A leucine on a loop of the target, a DUF5329 family protein from Spartinivicinus, is touched by all three helices of an 89-residue minibinder. None of the designs here has been made or assayed, so structures and outcomes alike are predictions.

Target sequence: MFNLVNKLLLMTTLFSLTIPTFSNSQADIANNESRAWGSEQQEEVAHLLEFVRNSACTMMRNGASHNSLEAAQHILNKYDYFKEDIQTTERFIQLAASRSTLTGKDYQVQCNNQPSVTSRDWLMTELQNFRSNQYQY

Starting binder: MSEEEAKELIEKVKEVYEEILEFLEKIRKAGGGEGNEELEKMIEALKEHAEGIYEKALEMEKSGEFDVELLRQYAEQLENQYSLLKILH

Computed backbone of the complex, before any changes:
Amino acid sequence: MFNLVNKLLLMTTLFSLTIPTFSNSQADIANNESRAWGSEQQEEVAHLLEFVRNSACTMMRNGASHNSLEAAQHILNKYDYFKEDIQTTERFIQLAASRSTLTGKDYQVQCNNQPSVTSRDWLMTELQNFRSNQYQY
Amino acid sequence: MSEEEAKELIEKVKEVYEEILEFLEKIRKAGGGEGNEELEKMIEALKEHAEGIYEKALEMEKSGEFDVELLRQYAEQLENQYSLLKILH
């Protein structure tokens, strides 16, 4: 909690003081971007984001409902924030798609008239489905 | 143009400040109310940060001696704080 508050306050001030460096030109070349997790896991993350976006399910975050487009955008924004701490698809689900970082409460997903499930379980199930399709020999 | 821009920026700071206060109350409610001491400390620290920026903009408004670039920084700092709260919640 204390480290989160310091990070929040530093981000608000540092953003207004960004130094014009060649980081934009190097972002395409990716020395700092290469936390070196495999293209397979990046493909899995892209699949999960599209799965959420196209689901037509409702995500409930902290008692408020969000449609599938809003949910996918929220997860993407959170992924960008945690990107340096995400080296696996499971960490993506844990850090970007599972719960409020501020309150610790799990996100819920409701599809049609089915009982809600946690966003974590929902996405872990879809990840298993995706991996099963990739390994069909 | 500069004074007009400064007054618009001050109104933006006031507006975003009130949005931050409202959102922090939503976070408190969602986190189970006053029983969560760590959450309450976080909310108080975030309120104090936003209030400090808000008060600096009010001092400029009262004095009539505007610094447009500093006011842009104040508005940007509050907008960034609000965006991060929405991202993390």

That leucine is Leu102, surrounded by the binder's Ile27, Met42, Leu88 and terminal His89. Binder helix 3 also lies against target Asn77, Lys78, Tyr81 and Phe82, and helices 2 and 3 meet the target's N-terminal stretch. Each step changes binder residues in the running best, initially this design.

Asparagine in place of Ala30, phenylalanine in place of Lys86 and asparagine in place of Ile87 are disfavored by the calculation. Position 30 adds a hydrogen bond to the target's Asn62 backbone, and position 86 still only grazes target His74. Position 87 loses target Lys78, perhaps because an amide suits the lysine's hydrocarbon stem less than isoleucine does.

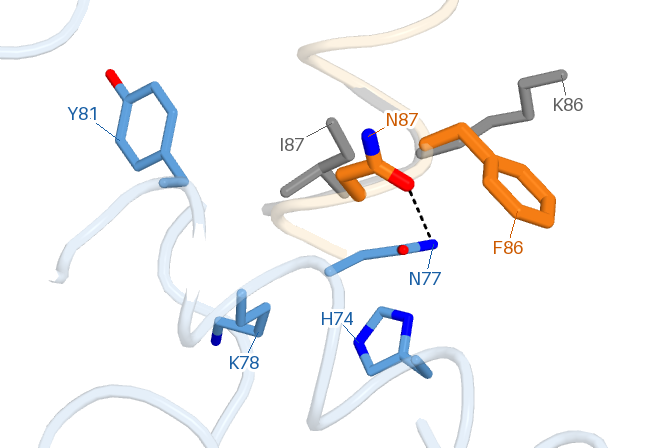
Asparagine in place of Ile87 and phenylalanine in place of Lys86, with old side chains gray, new ones orange and target His74, Asn77 and Lys78 blue. Only one of the repeated predictions is pictured each time, with dashes for its possible hydrogen bonds; the text counts only contacts that most of the models share.

Tryptophan in place of Leu46, arginine in place of Glu76 and threonine in place of Leu85 give a poorer predicted binder. Position 46, on helix 2, loses target Leu8, while the other two have little or no contact either way. The binder shifts and sheds further packing, possibly to accommodate the bulky indole.

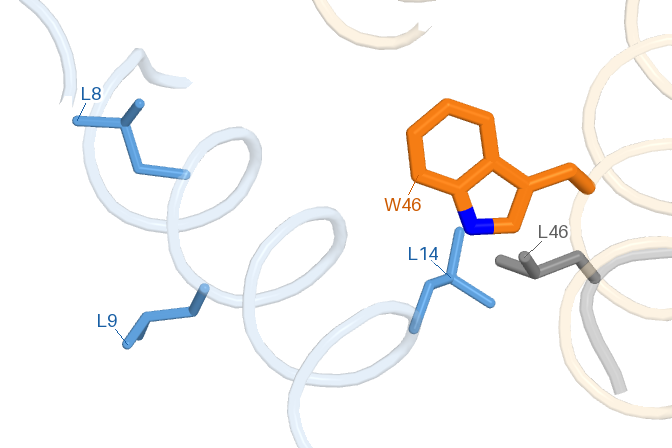
Tryptophan in place of Leu46, with target Leu8 and Leu9.

With lysine in place of Asn80, isoleucine in place of Leu84 and valine in place of Ile87, the prediction is about unchanged. These helix 3 positions give up target Leu8, Met11 and Thr12, but Val87 adds target Tyr81 and a backbone hydrogen bond to His74. Losses and gains may cancel, and the starting design stays.

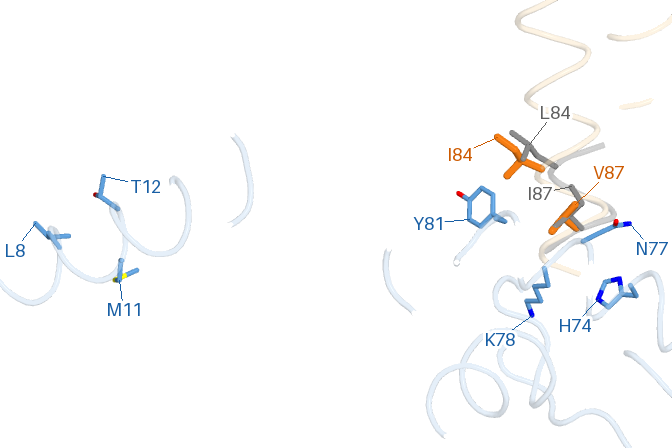
Valine in place of Ile87 and isoleucine in place of Leu84, with target Leu8, Lys78 and Tyr81.

Leucine in place of both Gln77 and Gln81, with valine in place of Leu88, is computed to be unfavorable. Both new leucines rest on target Thr12. Val88 keeps its backbone bond to target Thr101 but no longer reaches Leu8 or Phe82, suggesting that it is too short for this hydrophobic pocket.

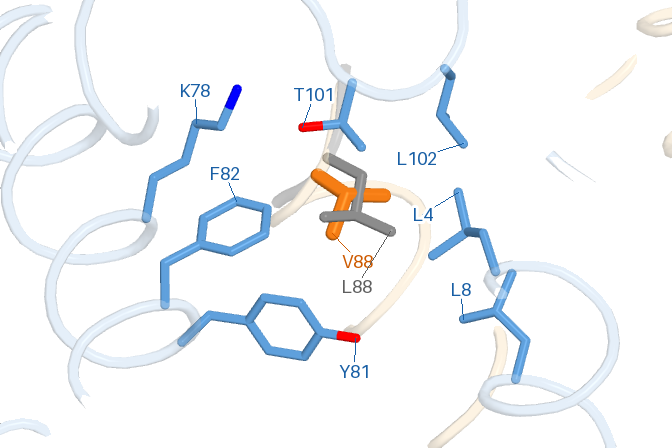
Valine in place of Leu88, with target Tyr81, Phe82 and Thr101.

Methionine in place of Leu39, alanine in place of Glu76 and asparagine in place of Gln77 are computed to be roughly neutral and are not kept. The binder's new Asn77 hydrogen-bonds to the target's Thr12 backbone, which may only repay the cost of displacing water. The other two remain peripheral.

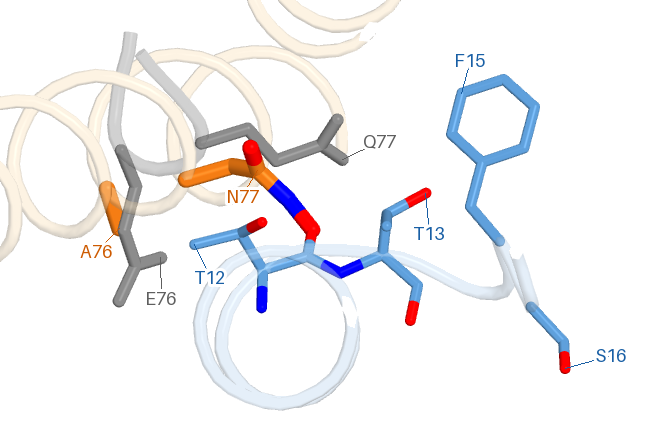
Asparagine in place of Gln77 and alanine in place of Glu76, with target Thr12 and Thr13.

Isoleucine in place of Ala30, alanine in place of Gly31 and methionine in place of Leu88 make little predicted difference and are dropped. As the binder shifts, position 30 loosens from target Asn62 and Lys105, while Ala31 gains Thr103. Met88 still reaches target Phe82, so a long, flexible hydrophobe seems tolerable there.

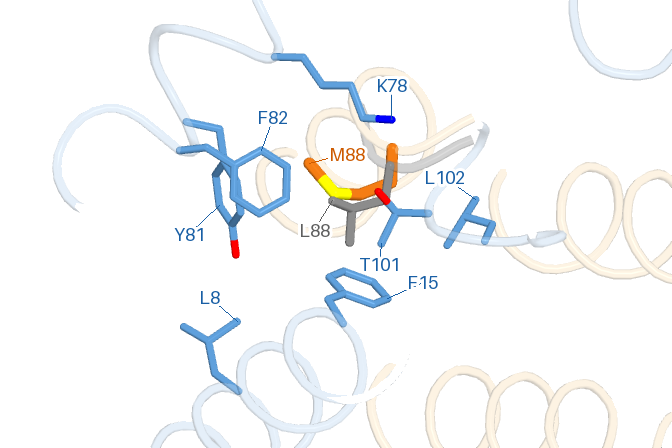
Methionine in place of Leu88, with target Tyr81, Phe82 and Leu102.

Methionine in place of Ile27, asparagine in place of His49 and alanine in place of His89 are favored by the calculation, giving a new running best. On helix 1, Met27 extends beyond target Leu102 to Asn62 and Thr103. Position 49 keeps target Leu9. Ala89 loses the histidine's side-chain contacts, but its backbone now bonds to target Ser100 as well as Asn62 and Tyr107. Binder Leu88 gains a backbone bond to target Leu102, although binder Ala30 loses one to Lys105. A smaller terminal residue may let the main chain settle against the loops, but no single change can take the credit.

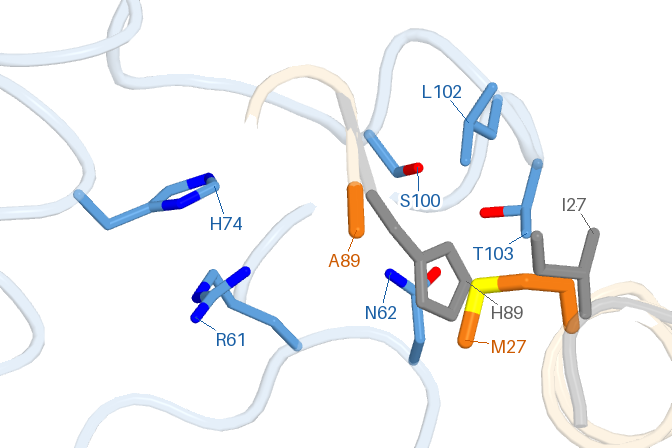
Alanine in place of His89 and methionine in place of Ile27, with target Asn62, Ser100, Leu102 and Thr103.

Leucine in place of Ile20, proline in place of Glu37 and lysine in place of Ala45 make a better predicted binder, and all are carried forward. None holds a lasting target contact, and position 45 gives up a faint one with target Val5, so their contacts don't explain the gain. Better core packing, or proline steadying the start of helix 2, could contribute.

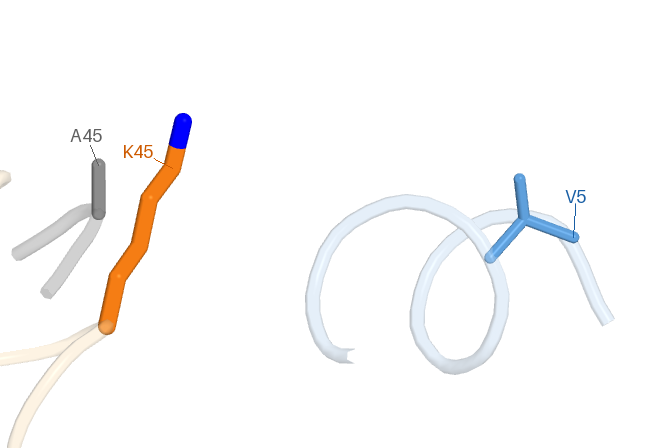
Lysine in place of Ala45, with target Val5.

Glutamate in place of Asn49, tyrosine in place of Ile87 and histidine in place of Ala89 are strongly disfavored by the calculation. No reliable binding arrangement emerges. In the running best, Asn49 is now off the interface, Ile87 sits among target Asn77, Lys78 and Tyr81, and Ala89 bonds to the loops, so crowding near the terminus is a plausible cause.

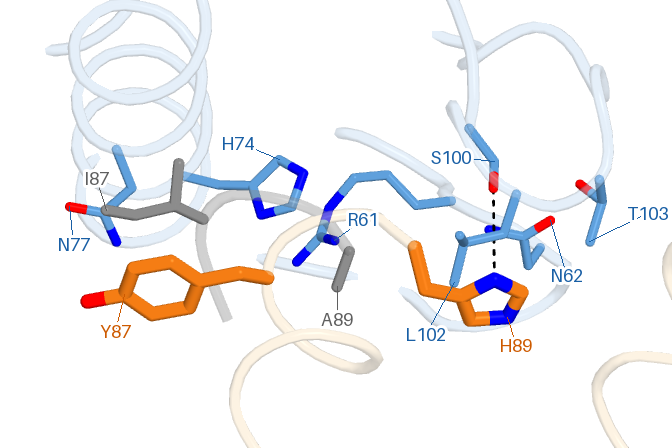
Histidine in place of Ala89 and tyrosine in place of Ile87, with target Asn62, Asn77 and Ser100.

Methionine in place of Leu39, glutamine in place of Leu46 and histidine in place of Leu84 are computed to be very unfavorable. The binder cannot be placed with confidence. Before the step, Leu39 touches target Thr103 and Leu84 touches Tyr81, while Leu46 has no stable target partner. Making two leucines polar might weaken both the interface and the binder's own core.

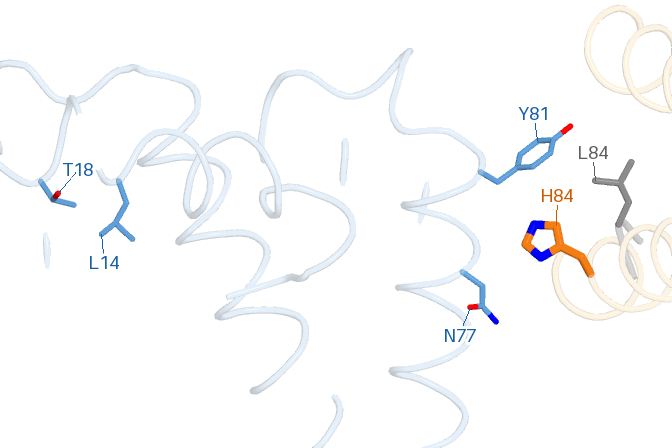
Histidine in place of Leu84, with target Asn77 and Tyr81.

Glycine in place of Ala30, arginine in place of Glu48 and asparagine in place of Leu88 yield a far poorer predicted binder, with no trustworthy docking. Ala30 normally meets target Asn62, and Glu48 is outside the interface. Leu88 fills the space between target Tyr81, Phe82 and Thr101, where burying an amide is probably costly. Glycine may also loosen helix 1.

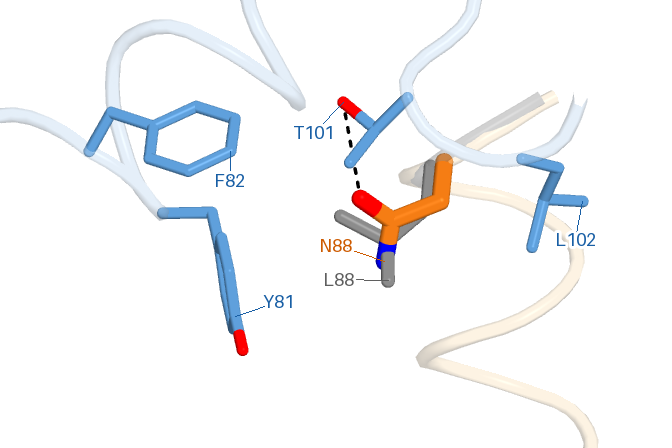
Asparagine in place of Leu88, with target Tyr81, Phe82 and Thr101.

Serine in place of Asn49, with phenylalanine in place of both Leu84 and Ile87, is heavily disfavored by the calculation. Ser49 just brushes target Leu9, Phe84 adds target Leu8 and Met11, and Phe87 keeps the isoleucine's partners. However, binder Leu88 loses target Tyr81, as though the rings were pushing it aside.

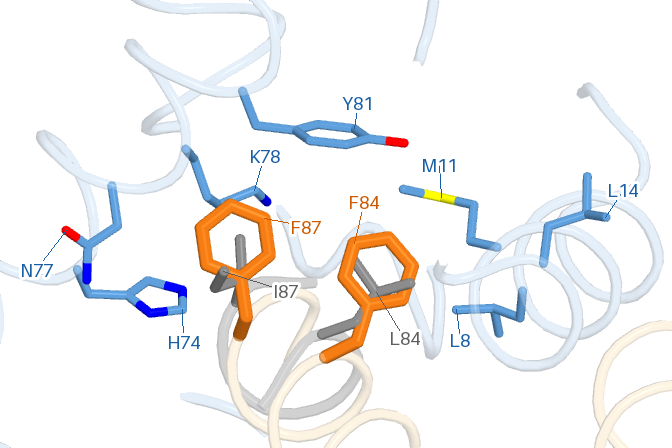
Phenylalanine in place of Ile87 and Leu84, with target Met11, Lys78 and Tyr81.

Histidine in place of Asn49, lysine in place of Glu76 and glutamine in place of Ala89 leave the prediction about level, and the running best stands. The first two hardly engage the target. Gln89 preserves the terminal backbone bonds and adds a hydrogen bond to target Arg61, so this position can apparently accept a longer neutral side chain.

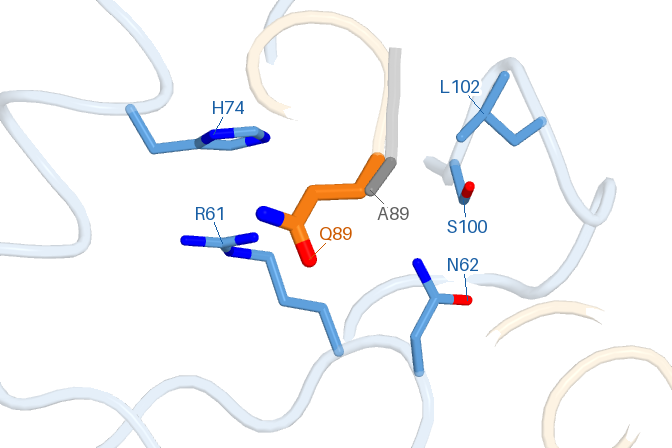
Glutamine in place of Ala89, with target Arg61, Asn62 and Ser100.

Tyrosine in place of Gly31, leucine in place of Asn80 and tryptophan in place of Leu84 are computed to be highly unfavorable. Tyr31 spreads over target Asn62, Thr103 and Lys105, seemingly displacing binder Met27 and Ala30, which lose loop contacts. Position 80 keeps target Phe15, while Trp84 trades target Tyr81 for Leu8 and Met11.

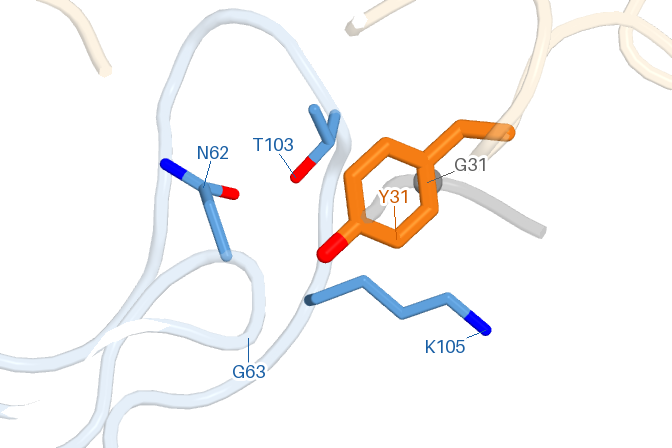
Tyrosine in place of Gly31, with target Asn62, Thr103 and Lys105.

With lysine in place of Ala30, aspartate in place of Gln77 and tyrosine in place of Leu84, the design is a much poorer predicted binder. Position 30 retains target Asn62, but Asp77 loses target Phe15. Tyr84 keeps target Tyr81 and adds Leu8 and Met11, again suggesting that those extra contacts are worth little.

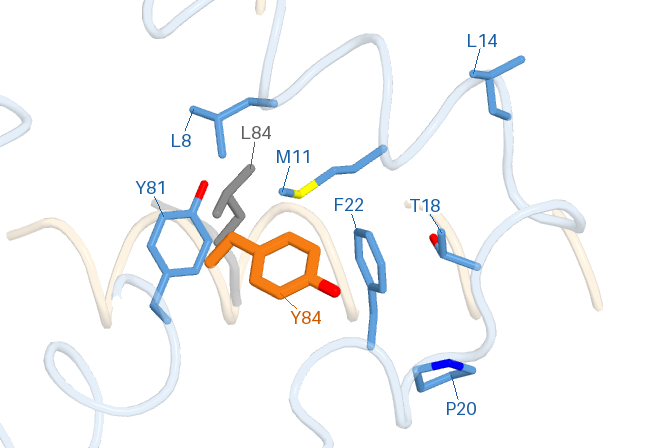
Tyrosine in place of Leu84, with target Leu8, Met11 and Tyr81.

Leucine in place of both Met42 and Gln73, with lysine in place of Ala89, is sharply disfavored by the calculation. Position 42 leaves target Leu102 for Leu8, and Leu73 picks up target Leu17. Lys89 brings a positive charge close to target Arg61 and loses the backbone bonds to Asn62 and Tyr107, so repulsion may be unseating the terminus.

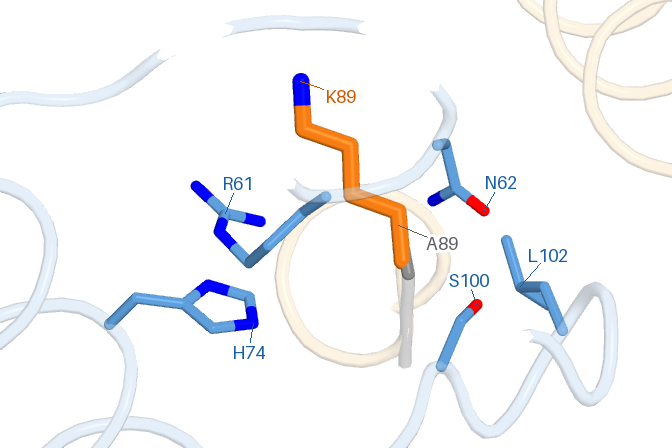
Lysine in place of Ala89, with target Arg61, Asn62 and Ser100.

The best design overall is: MSEEEAKELIEKVKEVYEELLEFLEKMRKAGGGEGNPELEKMIEKLKENAEGIYEKALEMEKSGEFDVELLRQYAEQLENQYSLLKILA

It carries Leu20, Met27, Pro37, Lys45, Asn49 and Ala89, and is a far better predicted binder than the start, with a confidently modelled interface.

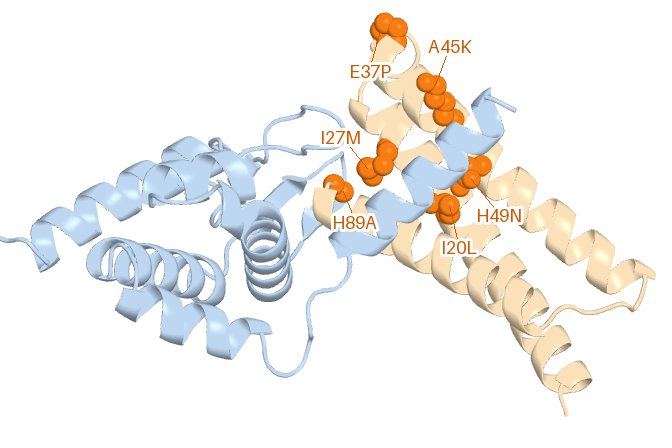
The whole final complex, with the target pale blue, the binder pale orange and the changed side chains as orange spheres.

The predictions favor a binder that surrounds target Leu102 with hydrophobic side chains, here Phe23, Met27, Met42 and Leu85, with Leu39 against target Thr103. On helix 3 they favor aliphatic residues at 84, 87 and 88 against target Tyr81, with 88 long enough to reach Phe82, while binder Gln77 and Asn80 rest on target Phe15. Position 89 does best as alanine or glutamine, its backbone bonded to target Asn62, Ser100 and Tyr107. Since the changes come in groups, the things to avoid are inferences: aromatic rings at 84 or 87, asparagine at 87 or 88, valine at 88, bulk at 31, and a positive charge beside target Arg61.